A serine ends the chain of the target, a DUF1508 domain-containing protein from Flavobacteriaceae, and offers a binder both a small hydroxyl side chain and terminal backbone. It lies at the edge of a site formed by the final helix, the opening strand and another helix. The binder is a nanobody of 116 residues, numbered sequentially rather than by an antibody scheme. Every structure and outcome here is computed, and none is measured.

Target sequence: MIEVKKDNKNYYSFIVTAKGGNSILQSVSFPSKKELDATLEKLPPLVSKPSVFERKTGHNGKFHFTLKDQNGKTIGTSKEYTSEAGMENGIVNFRNRIAAIDQS

Starting nanobody: QLQLVESGGGLVQAGGSMRLSCAASGTLGNGPVGWHRQAPGKQRELVAKILATVIKYDDSVKGRFTISRDNTKNTVYLQMNSLKVEDTAVYYCAAVSDDDVPRLYWGQGTQVTVSS

Predicted structure:
Amino acid sequence: MIEVKKDNKNYYSFIVTAKGGNSILQSVSFPSKKELDATLEKLPPLVSKPSVFERKTGHNGKFHFTLKDQNGKTIGTSKEYTSEAGMENGIVNFRNRIAAIDQS
Amino acid sequence: QLQLVESGGGLVQAGGSMRLSCAASGTLGNGPVGWHRQAPGKQRELVAKILATVIKYDDSVKGRFTISRDNTKNTVYLQMNSLKVEDTAVYYCAAVSDDDVPRLYWGQGTQVTVSS
Repeated sequence: MIEVKKDNKNYYSFIVTAKGGNSILQSVSFPSKKELDATLEKLPPLVSKPSVFERKTGHNGKFHFTLKDQNGKTIGTSKEYTSEAGMENGIVNFRNRIAAIDQS
Repeated sequence: QLQLVESGGGLVQAGGSMRLSCAASGTLGNGPVGWHRQAPGKQRELVAKILATVIKYDDSVKGRFTISRDNTKNTVYLQMNSLKVEDTAVYYCAAVSDDDVPRLYWGQGTQVTVSS
């Protein structure tokens, strides 16, 4: 699901989780609830576009993806995967979860 | 499997108030929830929904309807004030399960009839 957190400096972030609470994607920090909420509202149409997922290989040889907005600004970063196939499956799972959430 | 049961519908005079409840058979958590309605001869339309901290309302109900949730009771509410005849519809609760593959579930619906 989606969990929203507010820190003691009034910065907001969200995390998209799988069942059991395991992270799929952690957002950047937002300086206001308004900006976080606006980003959440844009997720469903945004994630339908393949270009918003940037695939990366870290210095440690592990894989992750970042989610970009339409202007190329980073919205969030995935957990690390031990394989490229695992990362690709993570992207599919993320898109499917956002699509299900939008249909409510 | 998640089951949703709406209650609280019925007949009400225009200008009146009514509260709908949607009880879930399982934990809703922070999963998205919403209320939809279908008037006679019309397509089902979104009334209100909660997505994390975002609450959305259809323009026709803004300021009159309030969606809320009580996670301790696994229940979603729709408080409807200043009811109009055009609010007459079957009201459906919708929720997304917290499963490995999340699924959308619907209740059976509750009739709301607003008389002039």

In the starting model, the binder's CDR2 reaches the target's opening strand and the helix bearing Lys33 to Glu41. CDR1 meets target Met1 and Ile101, while CDR3 follows the target from Arg97 to the terminal Ser104. Each variant is made from the best design so far, called the parent, and replaces it only if predicted to bind better.

## Variant 1: T53V

The predicted affinity of the T53V variant comes out behind the parent's. In CDR2, Thr53 rests against target Val4 and Lys33, hydrogen-bonds to Lys33 through its backbone, and also bonds to target Asp37. Valine has nearly the same shape but no hydroxyl, so losing the Asp37 bond is a plausible cause, although the variant cannot be placed reliably on the target.

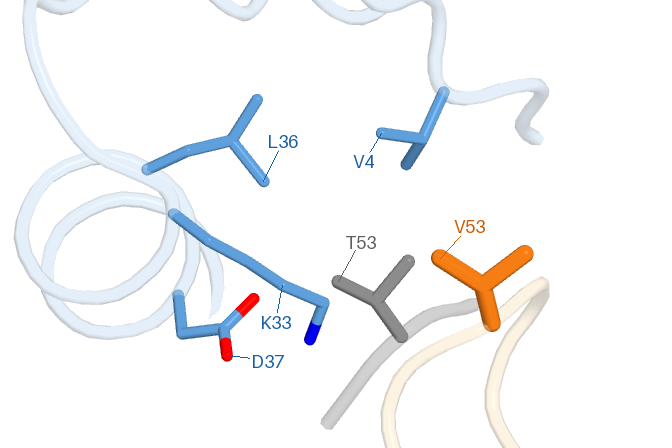
T53V beside target Val4, Lys33, Leu36 and Asp37, with the old side chain gray, the new one orange and the target's residues blue. In every panel, a dashed line is a polar contact in that particular model; a bond that most other predictions lack is treated as absent in the text.

## Variant 2: D100E

D100E is predicted to render the binder neither more nor less potent. Asp100 of CDR3 only grazes target Lys19 and Arg97, whereas Glu100 makes a backbone hydrogen bond to Arg97. Elsewhere, gains and losses appear to offset: binder Ala94 reaches target Ser104, for example, while binder Val54 leaves target Leu40.

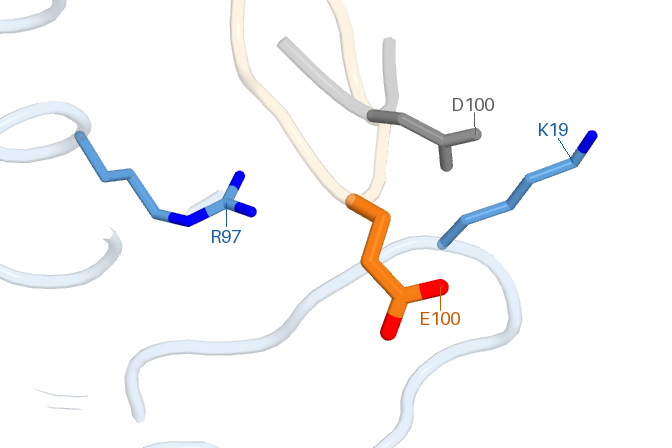
D100E with target Lys19 and Arg97.

## Variant 3: A52L

The binder bearing A52L underperforms the parent in the prediction. Ala52 of CDR2 sets its methyl group against Ile2 in the target's opening strand. With leucine, no dependable arrangement of the complex emerges. The space beside the strand may be too shallow for a larger side chain, even a hydrophobic one.

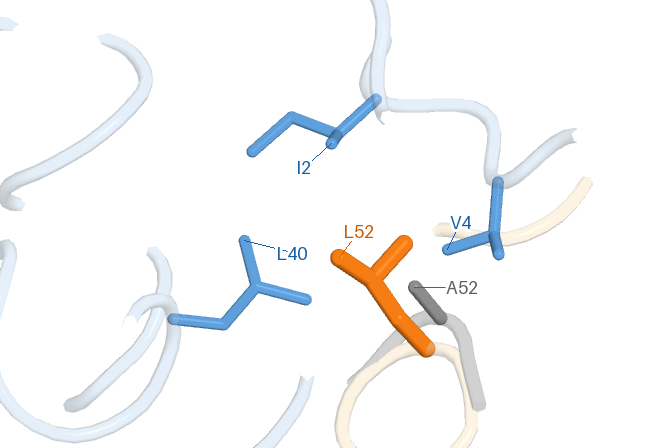
A52L with target Ile2, Val4 and Leu40.

## Variant 4: G34N

With G34N, the computed affinity stays where it was. Glycine and asparagine alike make only glancing contact with target Ser104 from this CDR1 position. Binder His36 and Lys49 lose their hydrogen bonds to the backbone of target Ser104 and Asp102, and binder Asp98 leaves target Met1. The contacts do not explain why these losses are tolerated.

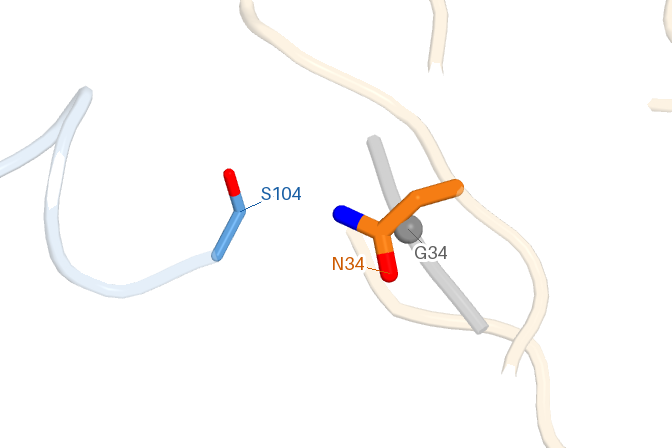
G34N with target Ser104.

## Variant 5: D100R

The D100R variant is expected to bind about as well as the parent. Where Asp100 skims target Lys19 and Arg97, Arg100 forms a backbone hydrogen bond to Arg97, and binder Ala52 loses touch with target Ile2. Reversing a charge near basic residues has no evident cost, which suggests that this CDR3 side chain contributes little electrostatically in this parent.

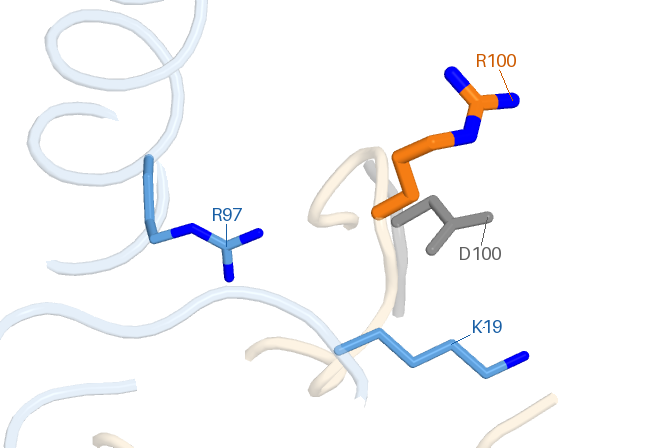
D100R with target Lys19 and Arg97.

## Variant 6: P32V

The P32V variant is predicted to show weaker binding than the parent. The ring of Pro32 in CDR1 lies against target Met1 and Ile101, bridging the two ends of the target chain. The valine complex is too uncertain to interpret. Since valine is also nonpolar, proline's shape or its restraint on the loop probably matters.

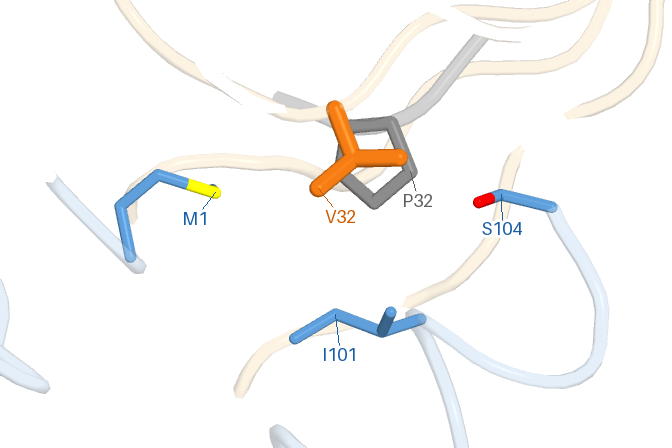
P32V with target Met1, Ile101 and Ser104.

## Variant 7: V33F

Set against the parent, the modelled affinity of V33F comes out even. This CDR1 residue remains at the fringe of target Ser104 despite its added bulk. Binder Leu51, Ala94 and Asp100 gain contacts, while Thr53 and Val54 loosen their hold on target Asp37, Leu40 and Glu41. The interface seems to shift without improving.

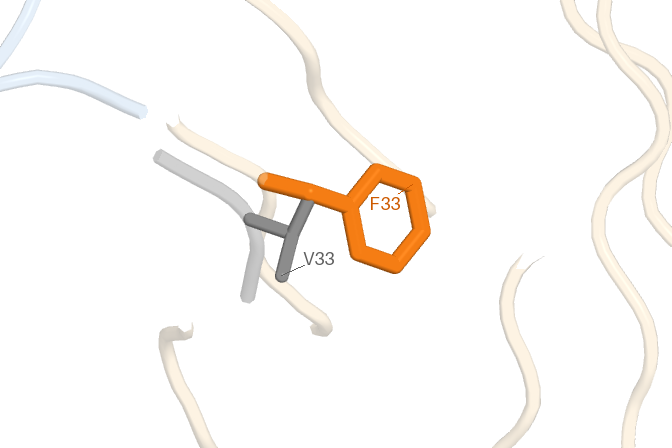
V33F, with no target residue close enough to be drawn.

## Variant 8: L51M

L51M leaves the binder's predicted potency about the same. Leu51 of CDR2 touches target Ile101, and the flexible methionine reaches target Ile2 as well. Among other changes, binder Ala52 gives up Ile2, binder Lys49 loses its salt bridge to target Asp102, and binder Asp99 gains one to target Lys19. The exchange appears roughly even.

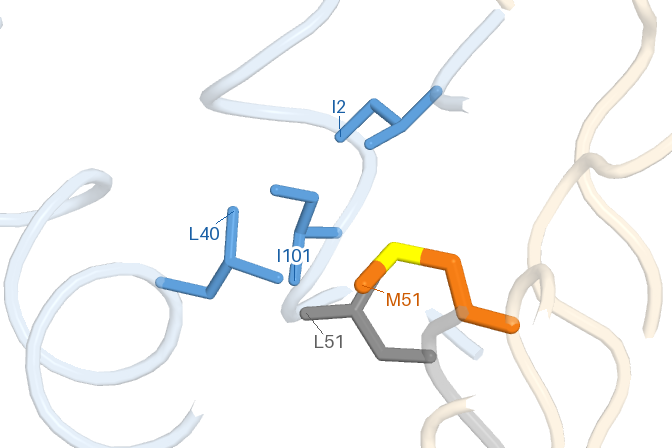
L51M with target Ile2, Leu40 and Ile101.

## Variant 9: L104Y

The binder bearing L104Y performs like the parent in the model. Leu104, late in CDR3, lies against target Gln103 and Ser104, whereas tyrosine meets target Ala100 and Gln103. Binder Lys49 loses its bonds to target Asp102, and Val54 leaves target Leu40. The aromatic ring relocates contact with no apparent net benefit.

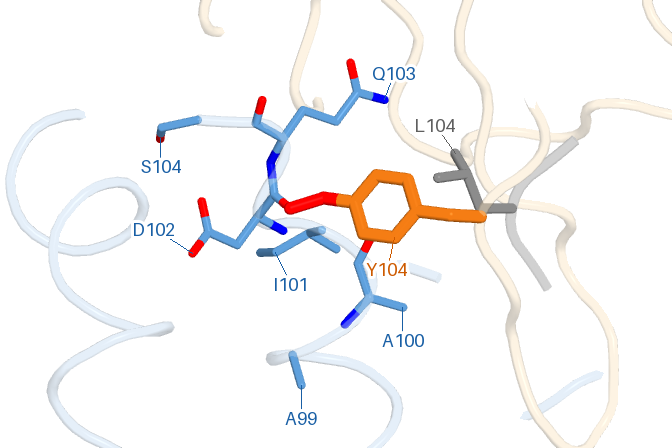
L104Y with the target stretch from Ala99 to Ser104.

## Variant 10: D99Q

With D99Q, the predicted affinity holds steady. Asp99 of CDR3 makes a backbone hydrogen bond to target Arg97, and glutamine keeps it with no change elsewhere. A main-chain interaction can outlast a change of side chain, and the negative charge seems dispensable here. The starting design remains the parent.

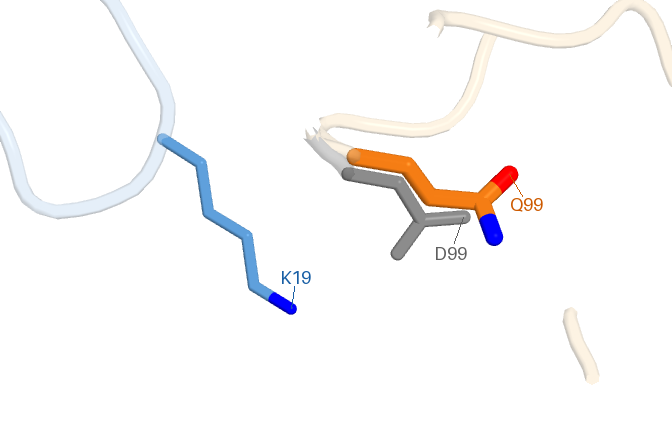
D99Q with target Lys19.

## Variant 11: L104P

The L104P variant is expected to bind more tightly than the parent. Proline keeps leucine's contact with target Gln103 and gives up Ser104, which binder Ala94 now touches. Binder Lys49 moves its hydrogen bond from the backbone of target Asp102 to that of Ile101. Unlike leucine or tyrosine, the compact ring may stiffen CDR3 and leave room for the target's terminus. L104P is carried forward.

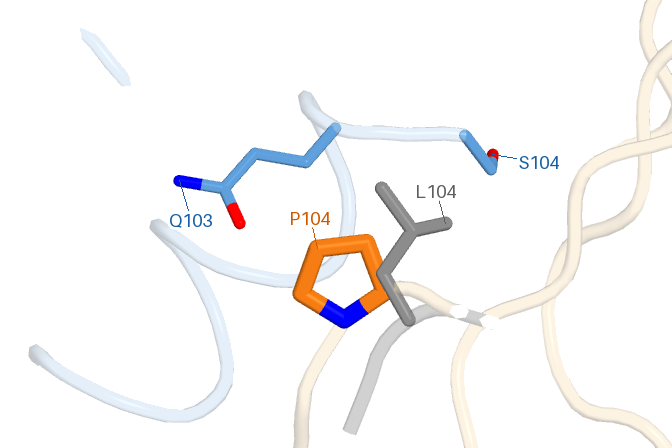
L104P with target Gln103 and Ser104.

## Variant 12: P102Y

Weaker binding than the parent's is predicted for P102Y. Pro102 of CDR3 sits against Arg97 and Ala100 on the target's final helix, and the tyrosine variant finds no trustworthy placement. A large, rigid ring with a polar tip may fit poorly so close to the helix.

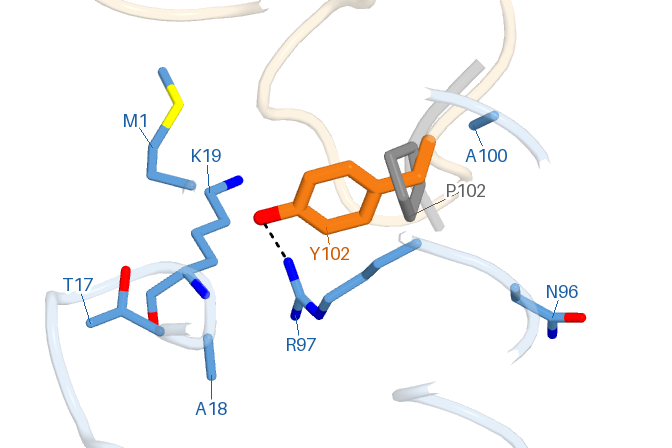
P102Y with target residues including Met1, Lys19, Asn96, Arg97 and Ala100.

## Variant 13: D100E

The computed affinity of D100E, now made on the parent carrying L104P, comes out ahead. Like aspartate, glutamate only brushes target Lys19 and Arg97, though it also approaches target Asn93. Binder Lys49 loses its bond to the backbone of target Ile101.

Longer reach toward basic residues might help, but the contacts do not clearly explain the gain. The same substitution is neutral in the starting design, so its value appears to depend on context. D100E joins L104P in the parent.

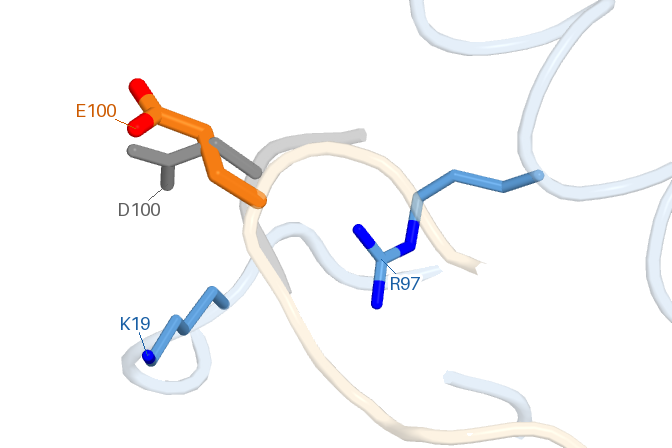
D100E with target Lys19 and Arg97.

## Variant 14: V96H

V96H is predicted to render the binder far less potent. In the parent, Val96 of CDR3 nestles among target Ala100, Gln103 and Ser104, where the final helix ends. The histidine complex cannot be modelled with confidence. A larger, more polar ring probably cannot occupy a space that suits a small branched hydrocarbon.

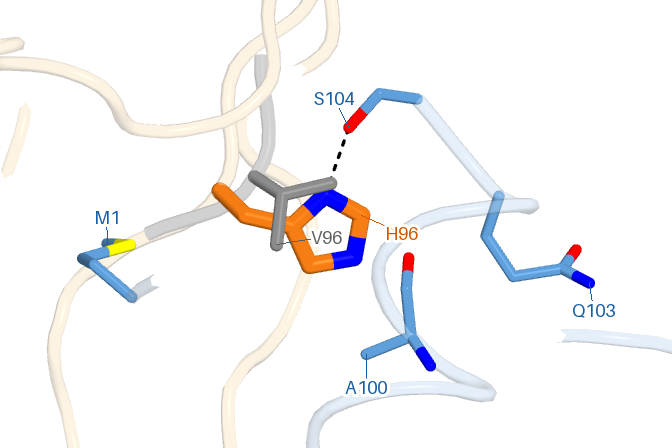
V96H with target Met1, Ala100, Gln103 and Ser104.

## Variant 15: P102Q

The binder bearing P102Q falls far short of the parent in the prediction. Proline contacts target Met1, Arg97 and Ala100, and glutamine abandons them to touch and hydrogen-bond with target Asn96. Salt bridges from binder Asp98 to target Arg97 and from binder Lys49 to target Asp102 also disappear, although Lys49 gains bonds to the target backbone. The new hydrogen bonds seem a poor return for the lost packing and ion pairs.

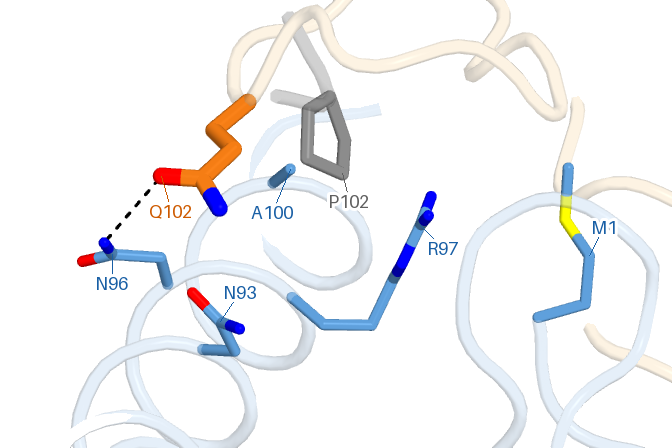
P102Q with target Met1, Asn93, Asn96, Arg97 and Ala100.

## Variant 16: L51Y

With L51Y, the predicted affinity rises. Tyrosine retains leucine's contact with target Ile101 and extends to target Leu40 and Glu41, while binder Lys49 regains its bond to the Ile101 backbone. This CDR2 side chain now spans both helices of the site, as neither leucine nor methionine does, which probably accounts for the gain. L51Y is carried forward with D100E and L104P.

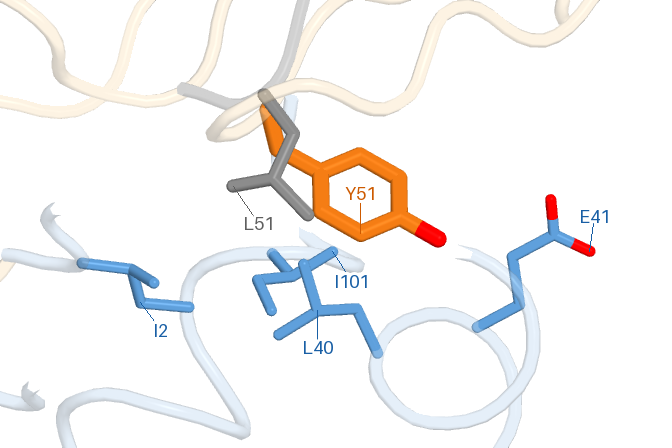
L51Y with target Ile2, Leu40, Glu41 and Ile101.

## Variant 17: K49Q

The K49Q variant is expected to bind as well as the parent. Lys49 of CDR2 donates a hydrogen bond to the backbone of target Ile101, and glutamine preserves it while also bonding to target Ser104. A neutral donor appears sufficient in this parent, but it brings no clear advantage, and lysine stays.

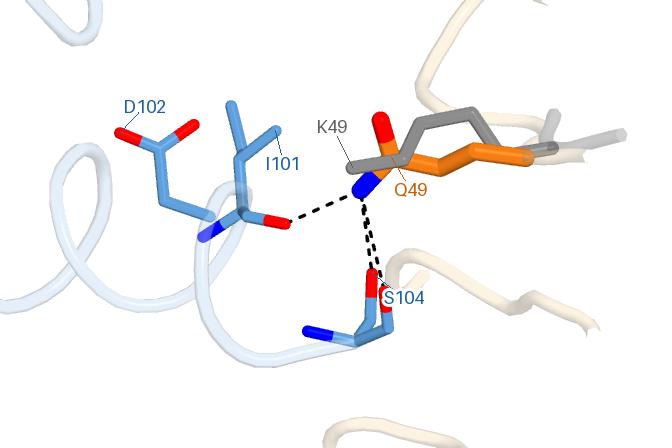
K49Q with target Ile101, Asp102 and Ser104.

## Variant 18: T53N

The T53N variant shows weaker modelled binding than the parent. Asparagine keeps contact with target Val4 but loses threonine's packing against target Lys33 and its hydrogen bonds to Lys33 and Asp37. Taken with T53V, this suggests that neither shape nor polarity suffices alone, and that the site favors a hydroxyl held on a short, branched side chain.

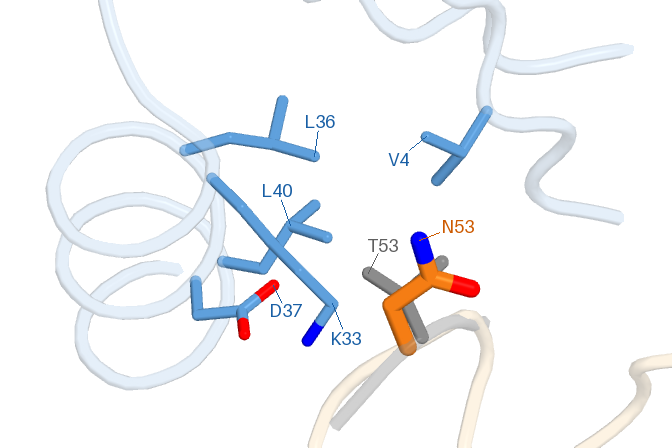
T53N with target Val4, Lys33, Leu36, Asp37 and Leu40.

## Variant 19: P102L

The predicted affinity of P102L comes out level with the parent's. Leucine maintains proline's contacts with target Arg97 and Ala100 and adds Asn96, while binder Pro32 reaches target Ser104. Given the losses with tyrosine and glutamine, this position seems to need aliphatic packing more than the proline ring itself. The parent is unchanged.

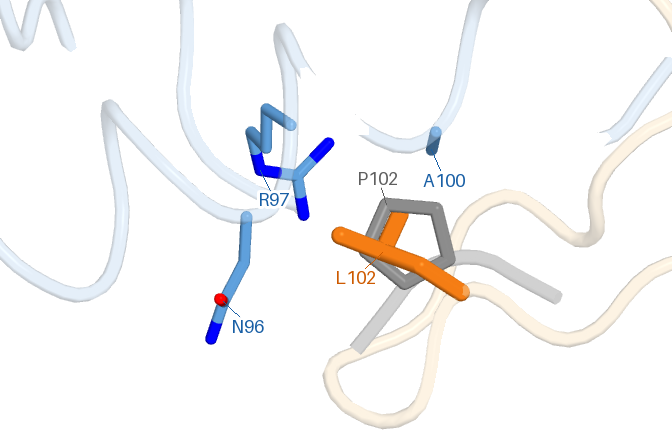
P102L with target Asn96, Arg97 and Ala100.

## The resulting design

The best design overall is variant 16, which combines L51Y, D100E and L104P. It is predicted to bind far better than the starting nanobody, although its interface is modelled with only moderate confidence.

Final nanobody: QLQLVESGGGLVQAGGSMRLSCAASGTLGNGPVGWHRQAPGKQRELVAKIYATVIKYDDSVKGRFTISRDNTKNTVYLQMNSLKVEDTAVYYCAAVSDDEVPRPYWGQGTQVTVSS

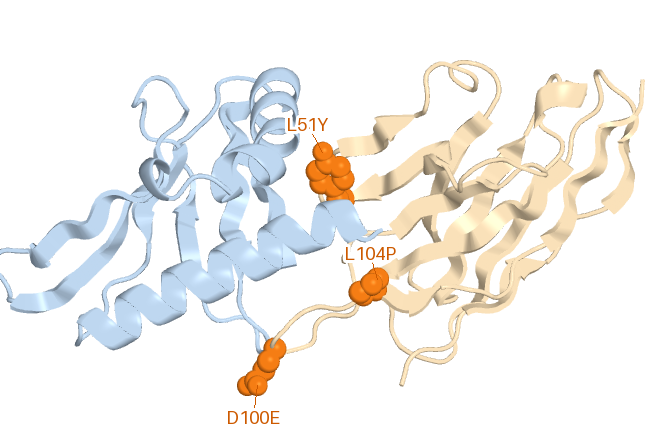
The whole final complex, with the target pale blue, the binder pale orange and the side chains changed by L51Y, D100E and L104P as orange spheres.

## What the target wants from a binder

In CDR2, the predictions favor a tyrosine at position 51 that joins target Ile101 to Leu40 and Glu41, a small Ala52 against target Ile2, and Thr53 bonded to target Lys33 and Asp37. Lysine and glutamine serve equally as hydrogen-bond donors at binder position 49. In CDR1, Pro32 is preferred against target Met1 and Ile101.

In CDR3, they favor aliphatic side chains along the target's final helix: valine at 96, proline or leucine at 102, and proline at 104. Glutamate at 100, which touches target Lys19 in the final model, helps once Pro104 is present. Binder His36, Val54, Ala94 and Asp98 also contact the target, but no variant tests them.

The predictions disfavor leucine at binder position 52, valine at 32, valine or asparagine at 53 and tyrosine at 102. The largest penalties come from putting polar side chains at closely packed CDR3 positions, histidine at 96 and glutamine at 102. Added bulk at the peripheral positions 33 and 34, or removal of the charge at 99, makes little predicted difference.